Researcher: The target is the peptidase S9 prolyl oligopeptidase catalytic domain-containing protein from an Acidobacteriota bacterium, possibly just one domain: MVDIAVAALRETYQIDDARIYATGFSNGGMFTYLLWAERPDLFAAFAPIAARLRPGVEPAVPKPLFHAAGEGDRVVDYRAQLAAIETAIEVNGVGDQSRSCGQGCTLYGSQSGAPVMAWVYPAAHVWPTSTSERIADFLRGHAK

The starting design is an 84-residue minibinder: MSDALFKPGGFRFWIFIVDSEGELLQAVFDLLIDISEDDIEIELDSYVIPADEEPTEPGDNKPLSDETKAEIVEKAKELIRRYQ

The two are predicted to dock like this:
Amino acid sequence: MVDIAVAALRETYQIDDARIYATGFSNGGMFTYLLWAERPDLFAAFAPIAARLRPGVEPAVPKPLFHAAGEGDRVVDYRAQLAAIETAIEVNGVGDQSRSCGQGCTLYGSQSGAPVMAWVYPAAHVWPTSTSERIADFLRGHAK
Amino acid sequence: MSDALFKPGGFRFWIFIVDSEGELLQAVFDLLIDISEDDIEIELDSYVIPADEEPTEPGDNKPLSDETKAEIVEKAKELIRRYQ
């Protein structure tokens, strides 16, 4: 599916192959984690939103990862999202250093080639205002 | 399974790319999925907008042909069958 999509985009755009990224919300966020596990060769970085790791989805290659989670999310349980963030930190080997990147934002491994940025906000299962800007700001810094 | 990755209803994912001018773009993929006992039907809409824009309105830039959309739909059906 994604190979066909990228090939089609190449018919219109001259794409920087080192800078292709994946993002998604809810089920699309679970798909984003699946793409990290199965296609680390294609994507430079990932930004799953309001998502968890489904059983059998096991990312293994360090990649820059942004995750946004609502503290009151009961559609995709907030604690399951925290567990996904912990998995990302573990895969990337960045659990030894963190710092604030703003309200509700924690950046793990700021000097790493594979940081984890966790944004936790006081809301439920929603896409907050400014989420697209946060994702874009994170992704722009990373290449394969 | 009740917690399937692909459920009836809307499913959106994004692929971000950087073009030859260095601009970050988002390719939005909106699938509307209808799953019945005997069939899977999918409508796909796709468009490209600047990465900073909220994808609340489709852009006029729709690079995917009907043939390519049909191929993506068939692959999506294969994934739905595998992850059910």
């Amino acid at each position: 599916m994604v190979d066909i999509a990228v090939a089609a985009l190449r018919e219109t755009y001259q794409i920087d192959d080192a800078r292709i990224y994946a993002t998604g919300f809810s089920n699309g966020g679970m798909f984003t984690y699946l793409l990290w596990a199965e296609r680390p060769d294609l994507f430079a970085a990932f930004a799953p939103i309001a998502a968890r790791l489904r059983p059998g989805v096991e990312p293994a290659v360090p990649k820059p990862l942004f995750h946004a989670a609502g503290e009151g999310d009961r559609v995709v349980d907030y604690r399951a999202q925290l567990a996904a963030i912990e998995t990302a930190i573990e895969v990337n080997g960045v659990g030894d250093q963190s710092r604030s990147c703003g309200q509700g934002c924690t950046l793990y491994g700021s000097q790493s080639g594979a940081p984890v940025m966790a944004w936790v906000y006081p809301a439920a299962h929603v896409w907050p205002t400014s989420t697209s800007e946060r994702i874009a700001d994170f992704l722009r810094g990373h290449a394969k | 399974m009740s917690d399937a990755l692909f459920k009836p209803g809307g499913f959106r994912f994004w692929i971000f790319i950087v073009d030859s001018e260095g601009e970050l773009l988002q390719a939005v993929f909106d699938l509307l999925i209808d799953i019945s006992e005997d069939d899977i039907e999918i409508e796909l809409d796709s468009y490209v907008i600047p990465a900073d824009e909220e994808p609340t309105e489709p852009g006029d830039n729709k690079p995917l042909s009907d043939e390519t959309k049909a191929e993506i739909v068939e692959k999506a059906k294969e994934l739905i069958r595998r992850y059910q």

Where does it sit?

Modeller: Its first strand pairs backbone to backbone with the target's Y21 and T23 and the loop residues Q14 and D16. Other binder side chains cover the target's N-terminal helix and the area around F31. All structures and outcomes here are predictions, untested by experiment.

Researcher: What does A51→Y do in a binder loop?

Modeller: It is predicted to be neutral. Alanine only grazes the target's S132 and A136. Tyrosine rests against A136, but binder I15 loses contact with target V2 and V6. The starting sequence remains the working design.

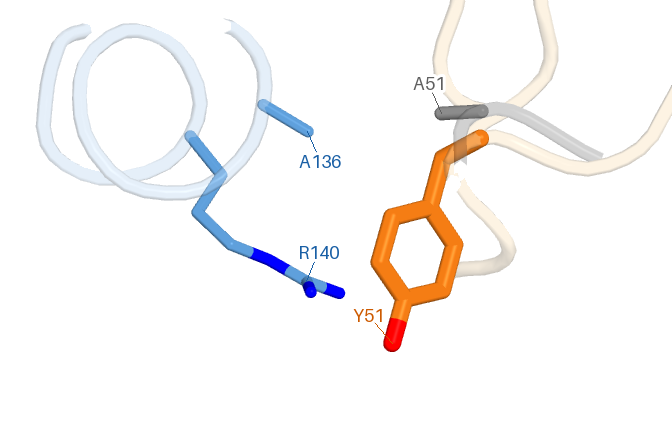
A51→Y beside target A136 and R140, with the old side chain gray, the new one orange and target residues blue. Only one of the repeated predictions is pictured each time, with dashes for its possible hydrogen bonds; the text goes by what most predictions agree on, which may be fewer bonds.

Researcher: And L64→Y, also in a loop?

Modeller: Predicted binding is weaker, so leucine stays. Leucine touches target A8, while tyrosine also reaches A5 and L9 and hydrogen-bonds to the A5 backbone. Despite those additions, the rigid ring may fit poorly against this helix.

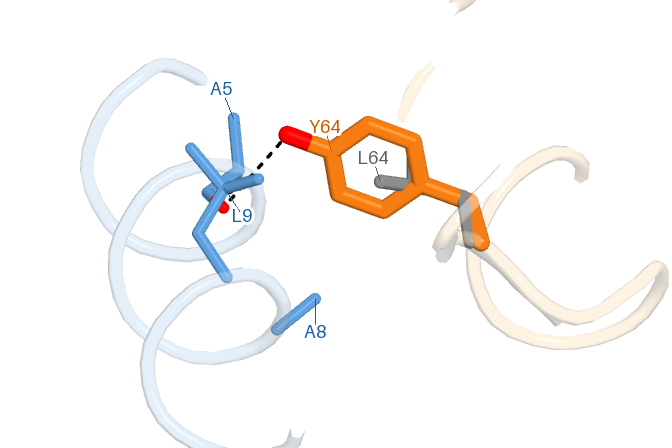
L64→Y with target A5, A8 and L9.

Researcher: What about D3→G, near the binder's N-terminus?

Modeller: Predicted binding is about the same, and aspartate stays. Glycine gives up a salt bridge to target R52 and a backbone hydrogen bond to R54, suggesting that these loop contacts contribute little overall.

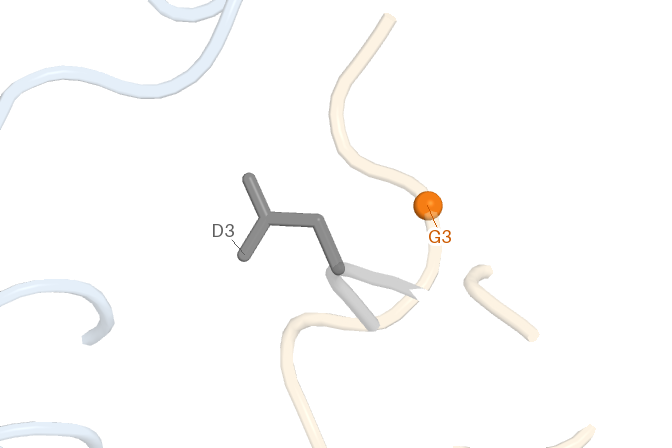
D3→G, with the old binder laid onto the new pose.

Researcher: How does A76→E fare in the binder's helix?

Modeller: It is a predicted loss and is dropped. Alanine just brushes target M1. Glutamate makes fuller contact, but puts a charge beside a greasy side chain, which may be costly. Binder L5 and I15 also lose hydrophobic contacts.

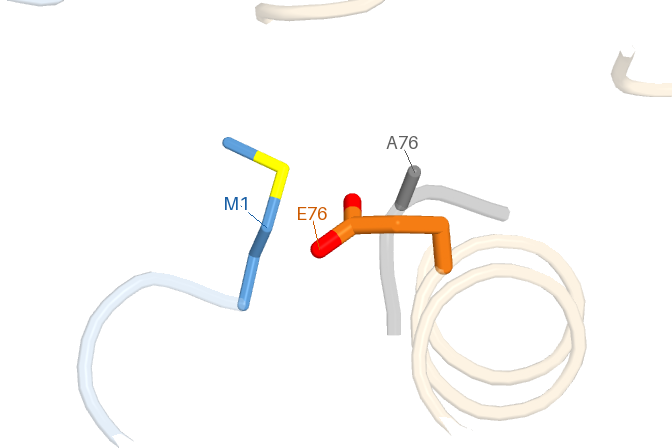
A76→E beside target M1.

Researcher: What happens with I42→V in the third strand?

Modeller: This variant is predicted to bind better and becomes the working design. Neither side chain has a steady contact with the target. Elsewhere, binder I17 gains target L9 while binder I15 loses F43. The contacts don't explain the gain, though removing a methyl group might adjust the binder's own packing.

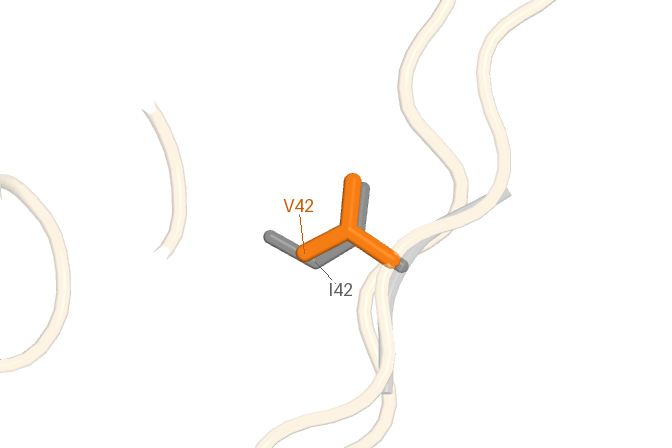
I42→V in the binder's third strand.

Researcher: Back in the loop, what does L64→M do?

Modeller: Predicted binding holds level, so leucine remains. Like tyrosine, methionine extends contact from target A8 to A5 and L9. Its flexibility may make it easier to accommodate, but the wider contact brings no advantage.

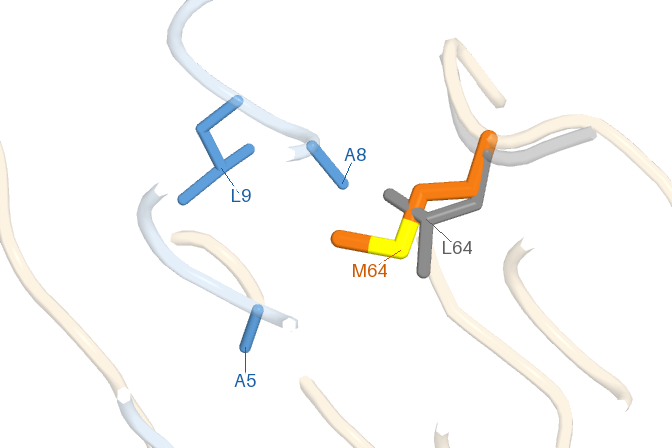
L64→M with target A5, A8 and L9.

Researcher: And I17→F in the first strand?

Modeller: That change is predicted to be neutral and isn't kept. Both side chains lie against target L9, Y13 and I15, so this patch seems to accept either a branched or an aromatic hydrophobe.

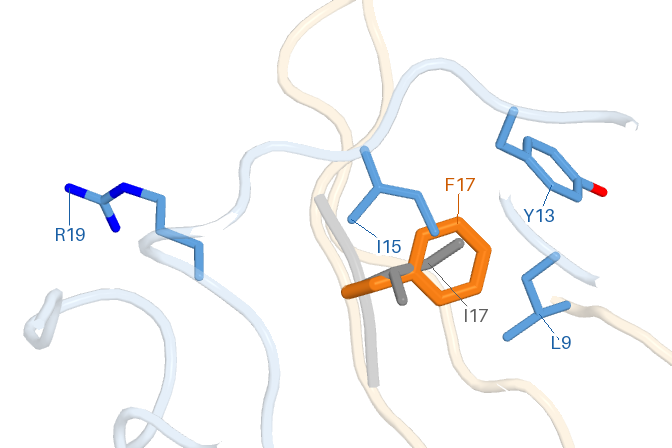
I17→F among target L9, Y13, I15 and R19.

Researcher: What about its neighbour, V18→N?

Modeller: It is predicted to weaken binding, so valine stays. Both residues pair with the backbone of target D16 and touch R19, and asparagine adds a hydrogen bond to the R19 backbone. That may not repay the cost of stripping water from the amide and losing valine's preference for strands.

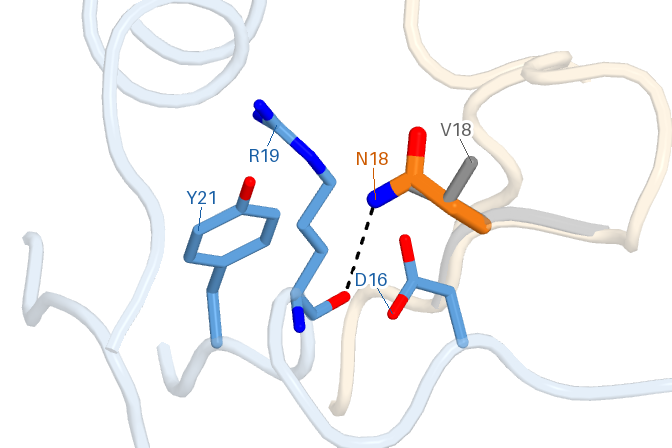
V18→N with target D16, R19 and Y21.

Researcher: How does F16→H do in the same strand?

Modeller: Predicted binding is stronger, and histidine joins V42 in the working design. Phenylalanine pairs with the backbone of target Y21 and contacts Y21, T23, I135 and L139. Histidine instead pairs with the backbones of D16 and R19, lying against R19 and Y21.

The strand has slid by two residues: binder W14 now pairs with target Y21 and covers L139, while binder F11 settles among target F31, T32 and L35. The gain plausibly comes from this new alignment, with the more polar histidine suiting the target's charged loop.

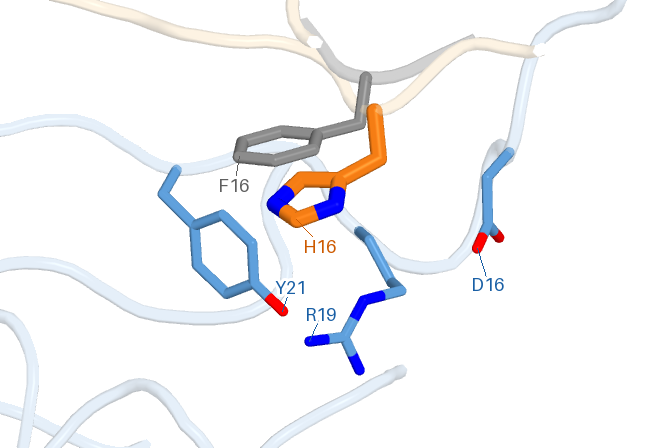
F16→H with target D16, R19 and Y21, the old binder laid onto the new pose.

Researcher: What does F29→L do in the second strand?

Modeller: The variant is predicted to bind worse and is set aside. Phenylalanine spans target A5 and L9, whereas leucine scarcely reaches A5. The ring's reach probably matters opposite so small a residue as alanine. Binder Y83 also loses its hydrogen bond to target E38.

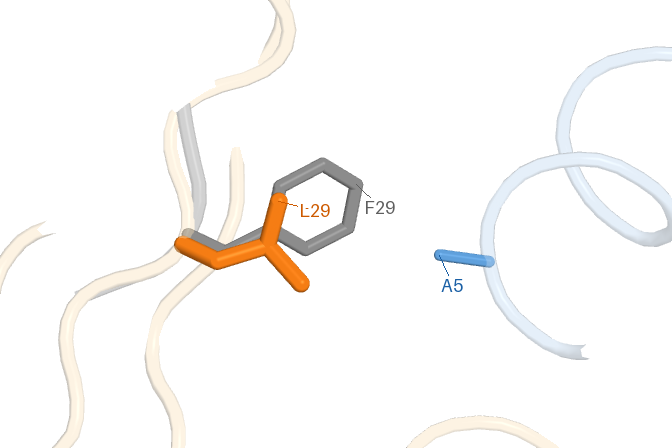
F29→L near target A5, with the old binder overlaid on the new pose.

Researcher: And R12→F in the first strand?

Modeller: It is predicted to be deleterious, so arginine stays. The backbone partner switches from target T23 to F25, and the ring finds no steady packing. The change may disturb the strand's alignment.

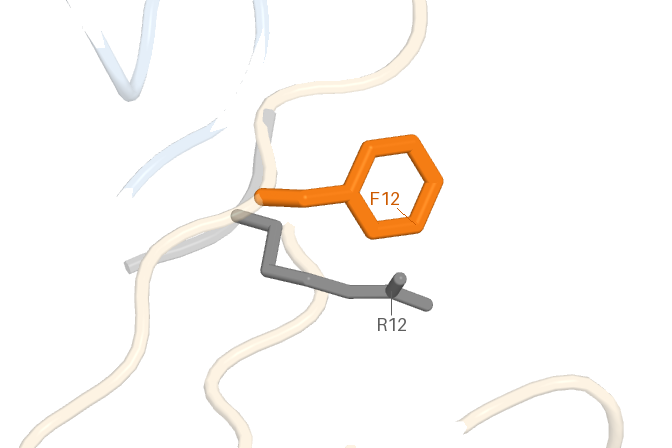
R12→F, with the old binder superimposed on the new pose.

Researcher: What about I33→V in the second strand?

Modeller: That is a predicted loss, and isoleucine is retained. Isoleucine leans on target F31, while valine has no steady contact, apparently being too short to reach the ring.

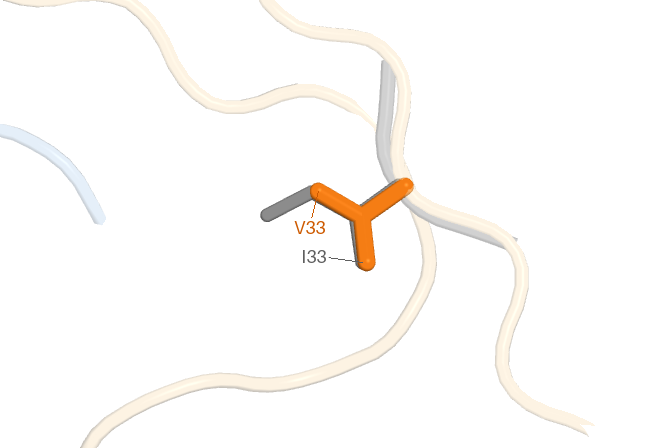
I33→V, with the old binder laid onto the new pose.

Researcher: How does F11→L fare in the first strand?

Modeller: Predicted binding is essentially unchanged, and phenylalanine stays. Leucine keeps target G28, F31 and T32 but lets go of M1, A22, T23 and L35. A smaller hydrophobe seems sufficient here.

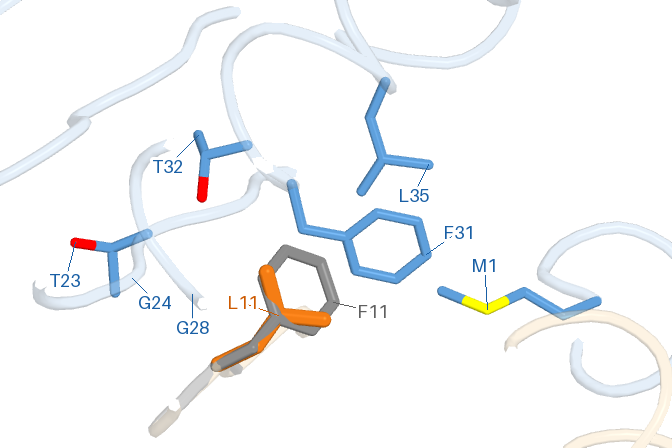
F11→L among target M1, T23, G24, G28, F31, T32 and L35.

Researcher: And Y83→E, at the end of the binder's helix?

Modeller: It is predicted to be neutral and isn't carried forward. Tyrosine contacts target L34, G56 and V57 and hydrogen-bonds to E38. Glutamate keeps L34 but brings a like charge near E38. The contacts don't explain this tolerance, though water may screen the repulsion.

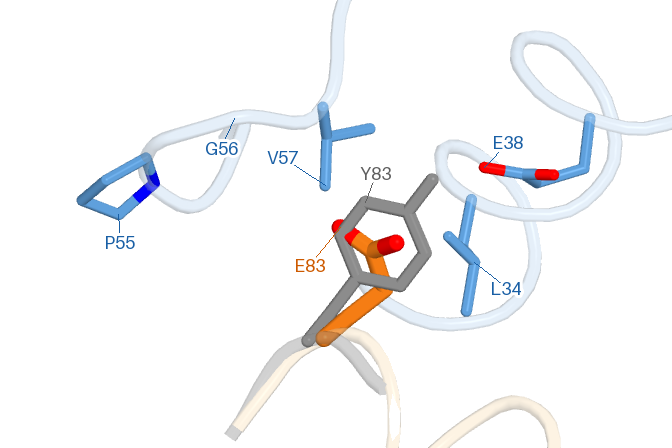
Y83→E with target L34, E38, P55, G56 and V57.

Researcher: What does H16→I do in the first strand?

Modeller: Predicted binding is weaker, so histidine stays. Isoleucine abandons backbone pairing with target D16 and R19 and returns to Y21, lying against Y21 and T23 much as phenylalanine does. Both hydrophobic residues take that position and fare worse than histidine, supporting the inference that alignment matters.

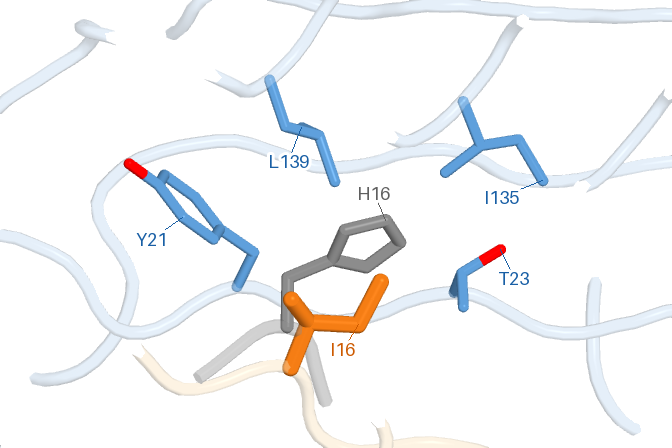
H16→I with target Y21, T23, I135 and L139, the old binder overlaid on the new pose.

Researcher: And F11→V, earlier in that strand?

Modeller: The variant is predicted to bind about equally well, and phenylalanine remains. Of the ring's broad contacts, valine keeps only target G28 and F31. As with leucine, covering that small patch may be enough.

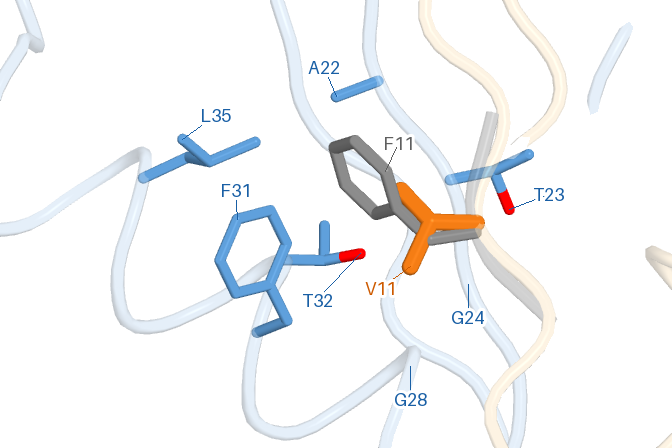
F11→V with target A22, T23, G24, G28, F31, T32 and L35.

Researcher: Which design is best overall?

Modeller: The one carrying I42→V and F16→H, which is predicted to bind far better than the start: MSDALFKPGGFRFWIHIVDSEGELLQAVFDLLIDISEDDIEVELDSYVIPADEEPTEPGDNKPLSDETKAEIVEKAKELIRRYQ

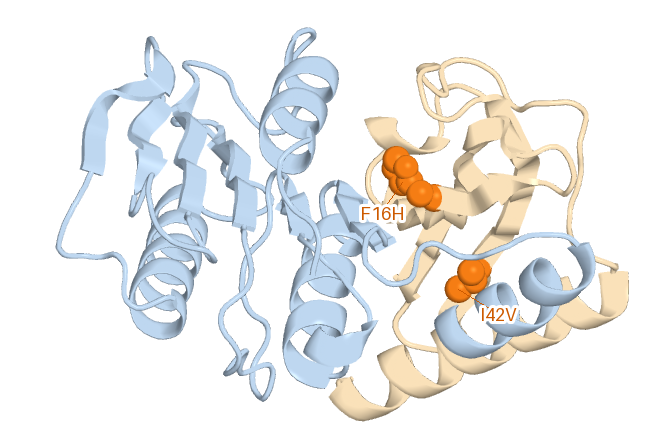
The final complex, with the target pale blue, the binder pale orange and the changed side chains as orange spheres.

Researcher: So what does this target want from a binder?

Modeller: The predictions favor a strand paired along the target from Q14 to F25, with binder H16 opposite target D16 and R19, and binder R12 and W14 opposite T23 and Y21. They favor hydrophobes long enough to reach the helices: binder F29 against target A5 and L9, and binder I33 against target F31. Valine is preferred to isoleucine at binder position 42, apparently indirectly.

Binder positions 11 and 17 accept the other hydrophobes tried, and 83 tolerates glutamate. The predictions argue against phenylalanine or isoleucine at 16, phenylalanine at 12, and shortening 29 or 33. In the earlier alignment, they also disfavor tyrosine at 64, glutamate at 76 and asparagine at 18, even though each adds contact with the target.